# Mutating a minibinder against a Serratia fimbrial-type adhesion protein

The target was a fimbrial-type adhesion domain-containing protein from Serratia.

Target sequence: MNNTVNGTINFAGQIVAQTMGIEEGGIIVQRPRSAGLTVSVNGSETQNGYVQLGAVSEVQLANSGAQAQATRFDIRVAGIPEQYTHALVFFEGGATVDAVTGGLINMAEAGNVQIQLRDQQNNIVQAGSNAQMVSSAFFPVMNGEVYASFAANFCSTGRATPGNVASKVDYTLYLFELAA

Starting binder: SKLFEKIFKLAEKKGEATAEEFKKIVDFAFSNGLDDEAFEKNMEKYKSLLESGDDFIAQAKFKLIEMVLKEKNQ

Here is the predicted structure of the unmutated complex.
């Protein structure tokens, strides 16, 4: 067994031209669905994932740096041999990753928006950068499994414009055997 | 721990480490446990020398060792 696991996580969402209010109990709202996506690797379920961020009004992303629609996702790896004690999850750079911000570049029609990754402590994850090598990027192997939790949100790079949002990021999960 | 001391002295003479030199330091710690007194005493120098290199795996291994030792000392 190799000491690495690779996969790709696909992201999708939408920016709508008009604001739809969210009000419990009364008003029909165009709510983005929060989707948790579990990605299994080496556990024979799936090595690739999908995270649906849903829809957000462009007014929530009107100013550069605005954020909206935080959506959790997990990377689950099962069937890990007993000698492995820890994992590192590293999001790779590439054509869909902004080398300056570490955010995911939109491959669809919406303008001035990226998908920003967050770790379990809500810190920005800079895909492609070794700045990811922090304590929150390491996960213990428990009962042959790793559960690594993250979040993704929209982040504007200017005044966002309506359209679909689609991106992706490759990840590599590294397995380590730390001696007792 | 004589191996750690030898590797450390070689890295000190150069003023910076190659990825290969510090890979040995990290792999030794992974293979022989984290209780090596010479390793703990020189951990900050290993970190500094390792961060001057360009070996991603060695840097990741060292970060993991640092985290585990920190938890033990709580």
């Amino acid at each position: 067994m190799n000491n690495t696991v690779n996969g790709t996580i696909n992201f999708a969402g939408q920016i709508v031209a008009q604001t739809m209010g969210i009000e419990e109990g009364g008003i029909i709202v165009q709510r983005p669905r929060s989707a948790g996506l579990t990605v299994s690797v080496n556990g024979s379920e799936t090595q690739n994932g999908y995270v649906q961020l849903g829809a957000v009004s462009e007014v929530q992303l009107a100013n550069s740096g605005a954020q909206a629609q935080a959506t959790r996702f997990d990377i689950r790896v099962a069937g890990i041999p007993e000698q492995y004690t820890h994992a590192l999850v590293f999001f790779e750079g590439g054509a869909t990753v902004d080398a300056v911000t570490g955010g995911l570049i939109n491959m669809a029609e919406a303008g001035n928006v990226q998908i920003q990754l967050r770790d379990q402590q809500n810190n920005i994850v800079q895909a492609g950068s070794n700045a990811q090598m922090v304590s929150s990027a390491f996960f213990p192997v428990m009962n042959g499994e790793v559960y690594a939790s993250f979040a993704a949100n929209f982040c504007s790079t200017g005044r966002a414009t309506p359209g679909n949002v689609a991106s992706k990021v490759d990840y590599t999960l590294y397995l380590f055997e730390l001696a007792a | 721990s004589k191996l750690f001391e030898k590797i450390f002295k070689l890295a000190e003479k150069k003023g910076e480490a190659t990825a290969e030199e510090f890979k040995k330091i990290v792999d030794f710690a992974f293979s022989n446990g984290l209780d090596d007194e010479a390793f703990e005493k020189n951990m900050e120098k290993y970190k500094s020398l390792l961060e001057s290199g360009d070996d991603f795996i060695a840097q990741a291994k060292f970060k993991l060792i640092e985290m585990v030792l920190k938890e033990k000392n709580q």

All structures and binding effects below came from computation rather than experiment.

## 1. L64→P/M67→F

In binder helix 4, L64 rested against target H86, F138 and F176, and M67 against S135 and F138. The double mutant ranked far worse than the starting design, which remained the reference. No reliable binding mode emerged. Proline lacks the backbone NH that a helix needs, so it was the likelier culprit, although the mutations were not separated.

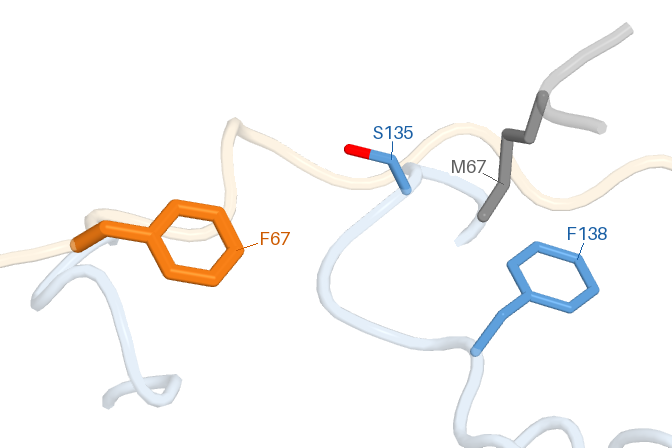
M67→F overlaid on the reference pose, with the old side chain gray, the new one orange, and target S135 and F138 blue. Only one of the repeated predictions is pictured each time, with dashes for its possible hydrogen bonds; the text follows the consensus of the predictions, so the two can differ.

## 2. F30→M/F56→L

Binder F30, in helix 2, touched target F176, E177 and L178 and shared a backbone hydrogen bond with A179. Binder F56, in helix 4, sat among target L88, F90, N130, M133 and Y174. The pair was predicted to be harmless, but brought no gain and was dropped.

Binder M30 lost target E177, L56 lost target L88 and N130, and binder A60 and K63 parted from target M133. The remaining hydrophobic packing was apparently enough.

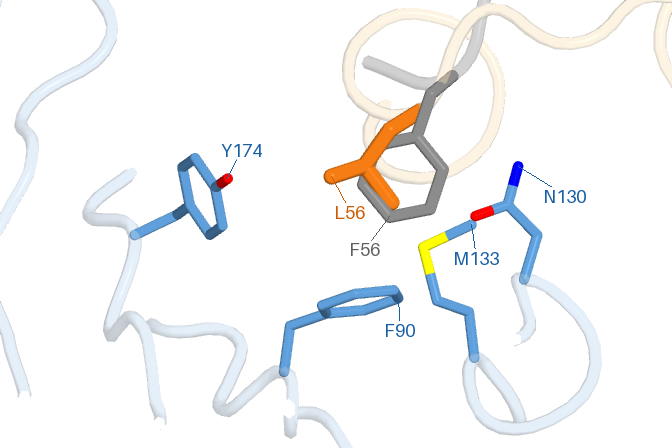
F56→L near target F90, N130, M133 and Y174, with the old binder overlaid on the new pose.

## 3. F30→Y/L34→M/A60→L

Binder F30 lay along target F176 to L178, the binder's loop residue L34 met target L178, and A60 in helix 4 faced target M133 and F176. This step was predicted to impair binding severely, and the complex could not be modelled with confidence. Leucine may have been too large for the space around A60, but the other mutations could also have contributed.

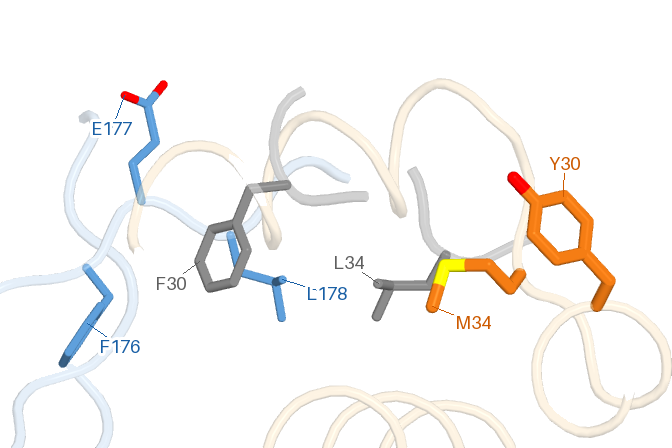
F30→Y/L34→M overlaid on the reference pose beside target F176, E177 and L178.

## 4. G33→L/L64→W

The binder's loop residue G33 only grazed target A179 and A180, while L64 contacted target H86, F138 and F176. The variant was predicted to bind far more weakly and found no convincing placement. Tryptophan might have crowded the interface, or the loop might have needed glycine's flexibility.

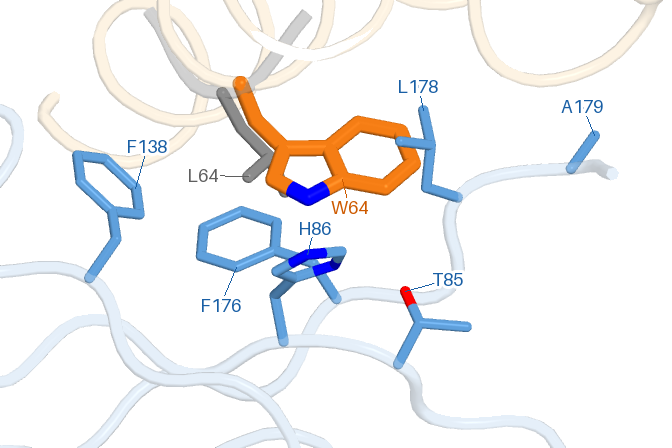
L64→W overlaid on the reference pose near target H86, F138, F176 and L178.

## 5. F30→I/N32→D/L64→F

In binder helix 2, F30 touched target F176 to L178 and N32 brushed target A179. Binder L64 met the rings of target H86, F138 and F176. Together the mutations were expected to reduce affinity sharply. With no trustworthy pose the cause stayed open, though a rigid phenyl ring may have fitted poorly among those target rings.

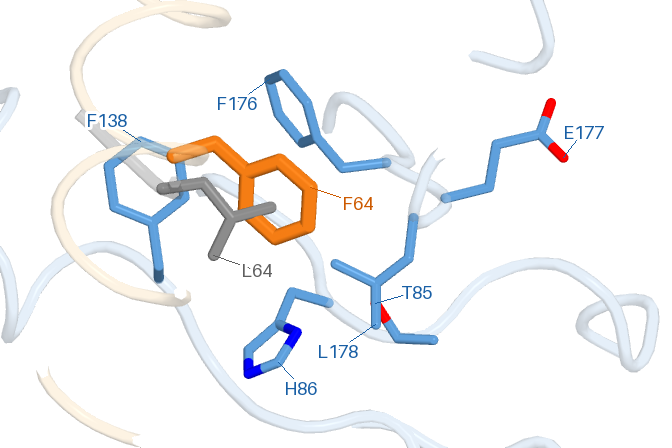
L64→F with target H86, F138, F176 and L178.

## 6. F30→N/S31→F/F56→V

This step replaced binder F30, against target F176 to L178; S31, in glancing contact with target A179; and F56, on the target patch around F90 and Y174. It ranked worse, and its binding geometry was uncertain. Trading the phenylalanines for a polar residue and a short branched one probably removed useful hydrophobic surface.

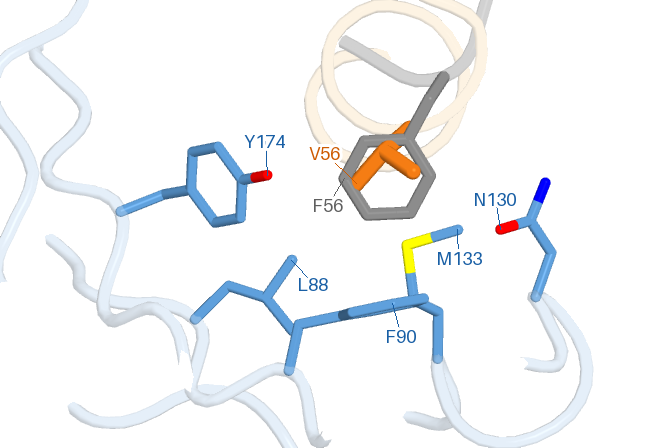
F56→V with target L88, F90, N130, M133 and Y174.

## 7. L34→D/L64→I

Binder L34 leaned on target L178, and binder L64 on target H86, F138 and F176. The mutations were predicted to be harmful, leaving no dependable complex to inspect. Aspartate would have put a charge beside a nonpolar side chain, a plausible cost, but the share due to isoleucine was unknown.

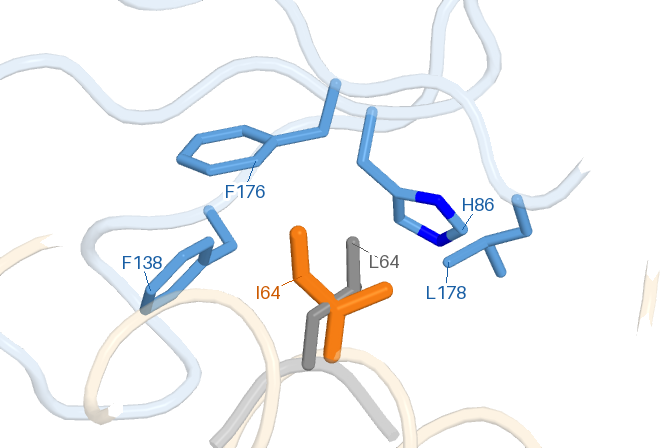
L64→I with target H86, F138, F176 and L178.

## 8. G33→A/I57→D

Binder G33 skimmed target A179 and A180, and I57 in helix 4 lay against target Y174. Much weaker binding was predicted, without a settled pose. Aspartate is short and a poor helix former, so it may have compromised both the helix and its packing. Losing the loop glycine was again an alternative explanation.

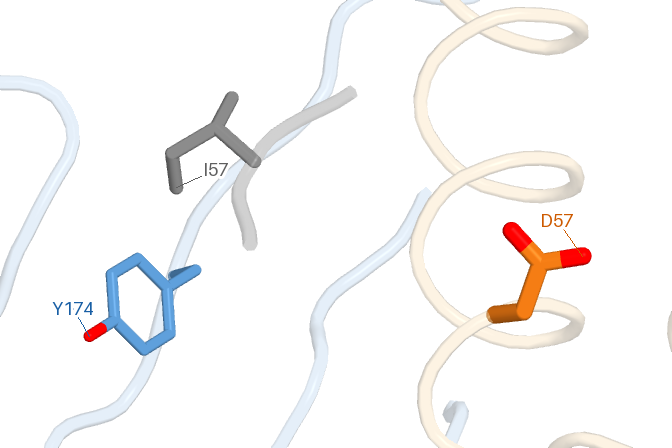
I57→D overlaid on the reference pose next to target Y174.

## 9. A60→V/V68→L

Both mutations enlarged side chains on binder helix 4, where A60 touched target M133 and F176 and V68 touched target L178. The result ranked far worse and could not be placed reliably. As in step 3, extra bulk at position 60 may have held the helix off the target, though V68→L could not be ruled out.

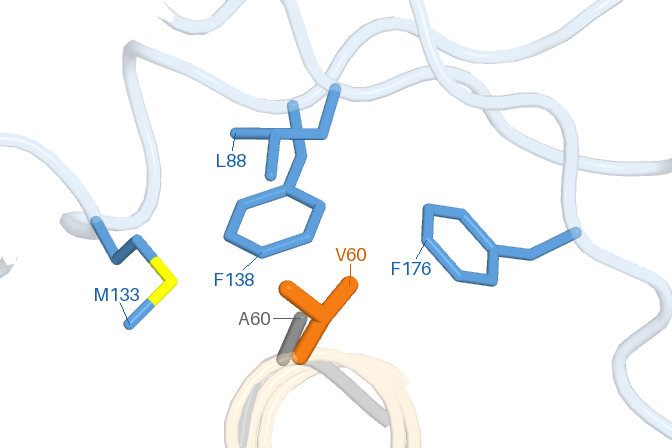
A60→V with target L88, M133, F138 and F176.

## 10. F56→W/F62→L

Binder F56 contacted target L88, F90, N130, M133 and Y174, whereas F62, on the same helix, had no consistent target partner. The pair was predicted to improve binding greatly and became the reference.

W56 kept the same packing partners and L62 stayed off the interface, but the binder shifted. Its F30 left target F176 to L178, while its A38 and K41 reached target A179 and its N42 reached target L178. The larger indole might have reseated the helix, or L62 might have altered the binder's own packing; neither could be credited alone.

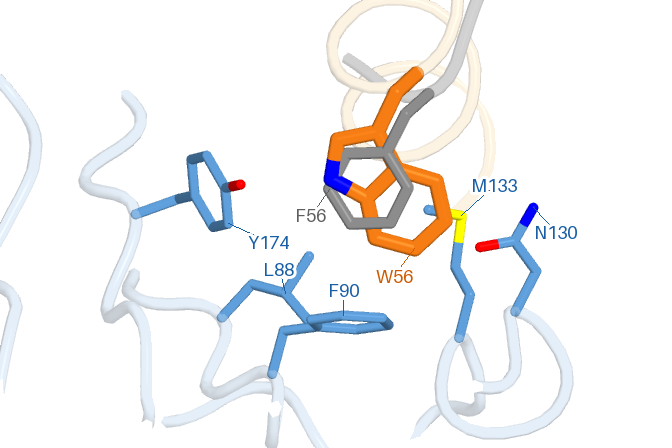
F56→W with target L88, F90, N130, M133 and Y174.

## 11. N42→F/Q59→M

In the new reference, N42 of binder helix 3 touched target L178 and A179 and hydrogen-bonded to the A179 backbone. Binder Q59 lay against target M133. Replacing both was expected to reduce affinity greatly, and no clear binding mode was found. A phenylalanine side chain cannot make that hydrogen bond and needs more room, which could explain the loss.

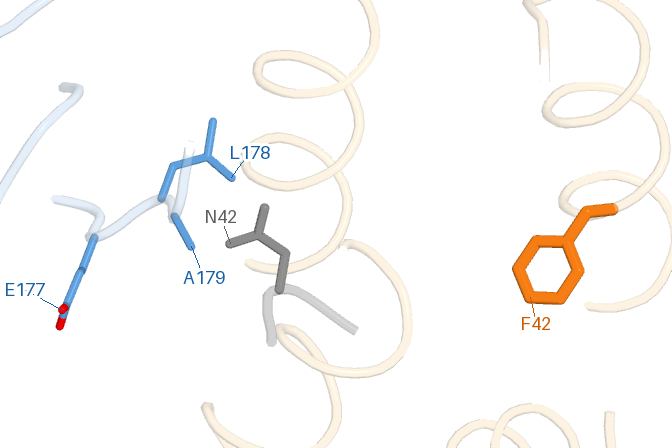
N42→F overlaid on the reference pose beside target E177, L178 and A179.

## 12. K61→Y/V68→R

On binder helix 4, K61 hydrogen-bonded to the backbone of target E177, and V68 touched target L178. This variant was predicted to bind more tightly and took over as the reference.

Y61 retained the hydrogen bond and added packing against target F176, E177 and L178. R68 still touched target L178 and bonded to the A179 backbone, and binder K72 gained a bond to the backbone of target A180. Both new side chains combine a nonpolar body with a polar tip, which probably suited a target tail offering hydrophobic side chains and accessible backbone.

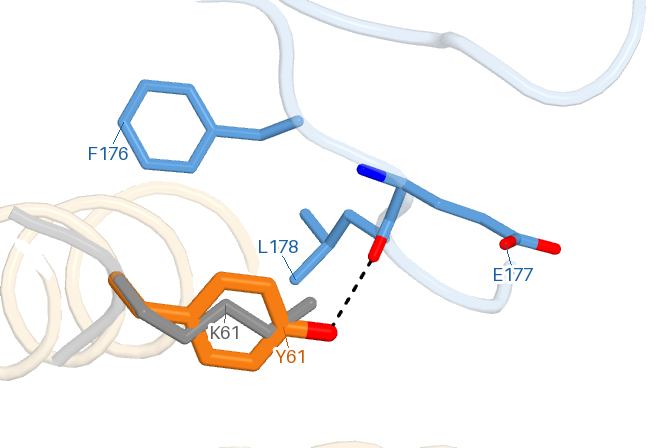
K61→Y with target F176, E177 and L178.

## 13. A60→I/M67→N

Binder A60 was now nestled among target M133, F138 and F176, and M67 lay on target S135 and F138. The step was predicted to be very harmful, yielding no credible pose. Crowding at position 60 was again plausible, and a short, polar asparagine may also have covered target F138 poorly.

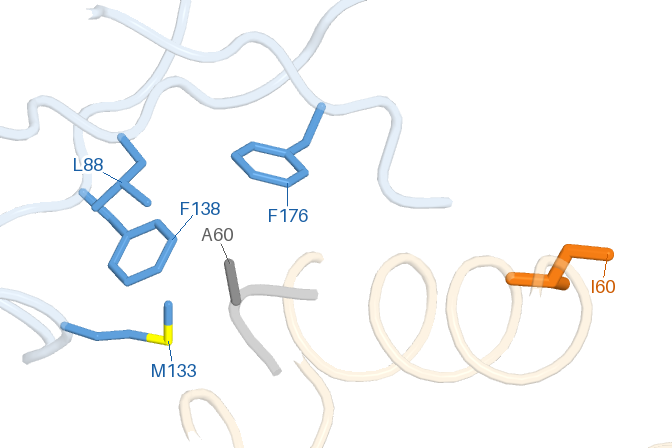
A60→I overlaid on the reference pose among target L88, M133, F138 and F176.

## 14. N42→D/W56→F/L64→V

Binder N42 held target L178 and A179, W56 occupied the target's F90 patch with a hydrogen bond to N130, and L64 touched target H86, F138, F176 and L178. The variant ranked about level with the reference and was not kept.

D42 preserved the bond to the target A179 backbone but packed only against L178. F56 and V64 kept their packing partners, without the bond to target N130. Binder M67 traded target S135 for H86, and K72 lost its bond to target A180. A smaller aliphatic residue at 64 thus seemed tolerable here, and tryptophan at 56 dispensable.

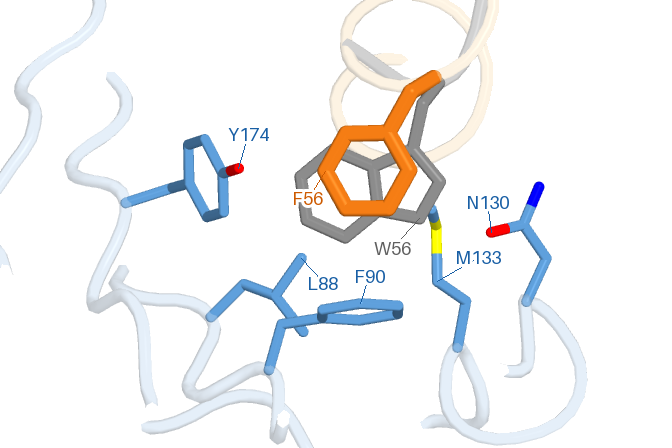
W56→F among target L88, F90, N130, M133 and Y174, with the old binder overlaid on the new pose.

## 15. E21→K/I57→E

E21, in binder helix 2, made no lasting target contact, while I57 touched target Y174. Predicted binding was essentially unchanged, so the reference stood. K21 stayed off the interface, and E57 kept target Y174 while hydrogen-bonding to target N3. Binder A60 lost target F138. Glutamate is longer and favors helices more than aspartate, which may explain the contrast with step 8, although the background and accompanying mutation also differed.

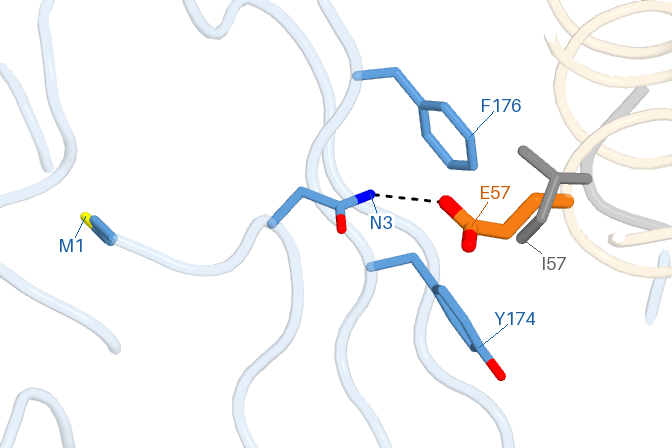
I57→E with target M1, N3, Y174 and F176.

## 16. W56→M/A60→W/Y61→R

Binder W56 covered the target's F90 patch, A60 faced target M133, F138 and F176, and Y61 ran along target F176 to L178, bonding to the E177 backbone. These mutations were predicted to impair binding drastically, and the modelled complex was unreliable. Tryptophan probably could not fit where alanine had, and removing the aromatic rings at 56 and 61 may have added to the damage.

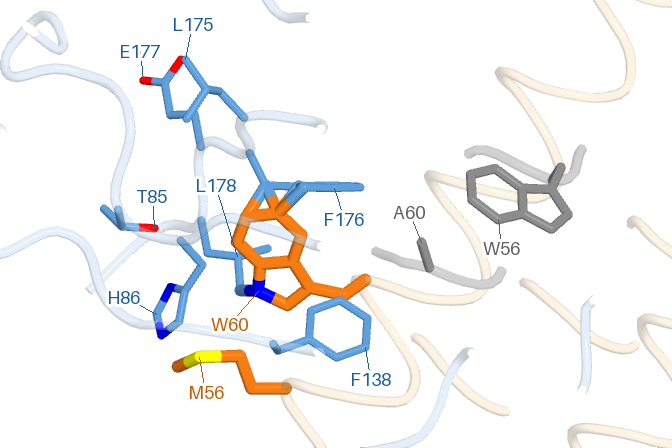
W56→M/A60→W with target H86, F138, F176, E177 and L178.

## 17. W56→F/I57→E/Q59→E

Binder W56 sat on the target's F90 patch and bonded to N130, I57 met target Y174, and Q59 met target M133. The combination was expected to enhance affinity and became the reference.

F56 kept the packing without the hydrogen bond, E57 now touched target M1 and F176 as well as Y174, and E59 stayed on target M133. The wider reach of E57 may have helped, but the contacts did not clearly explain the gain. W56→F and I57→E had each appeared in a neutral variant, and Q59→E was never tested alone.

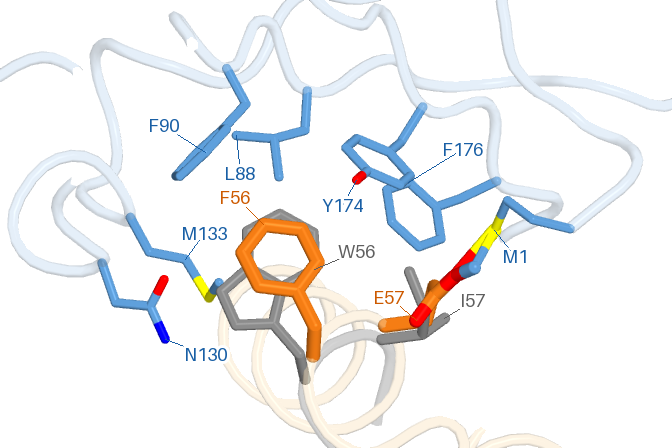
W56→F/I57→E with target M1, L88, F90, N130, M133, Y174 and F176.

## The resulting design and what the predictions favor

The best design came from step 17 and ranked far better than the start. It carried I57→E/Q59→E/K61→Y/F62→L/V68→R, with position 56 back at phenylalanine, and its interface was modelled with confidence.

Final binder: SKLFEKIFKLAEKKGEATAEEFKKIVDFAFSNGLDDEAFEKNMEKYKSLLESGDDFEAEAYLKLIEMRLKEKNQ

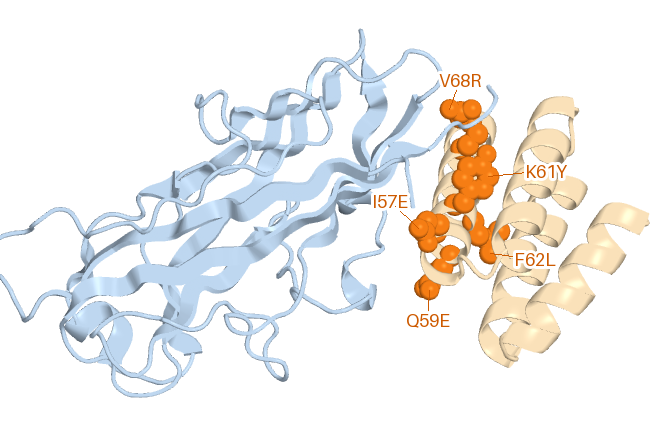
The final complex, with the target pale blue, the binder pale orange, and side chains that differ from the start as orange spheres.

The predictions favor a binder whose helix 4 lies across the target's hydrophobic surface. Position 56 suits a sizeable nonpolar residue (F or W, with L tolerated) against target F90, M133 and Y174. Position 60 suits alanine, close to target M133, F138 and F176. Position 64 suits leucine against target H86, F138 and F176, with valine tolerated in one background. Binder K63 and M67 add packing on target F138, and positions 57 and 59 accept glutamate.

Along the target's tail, from F176 to A180, the predictions favor side chains that both pack and hydrogen-bond to the backbone, as binder N42, Y61 and R68 did.

They argue most consistently against enlarging A60. Proline or aromatics at 64, replacements of G33, aspartate at 57 and phenylalanine at 42 also appeared only in variants that ranked far worse, and L34→D/L64→I ranked worse too. Each of these mutations came with others, so the individual cautions are inferences.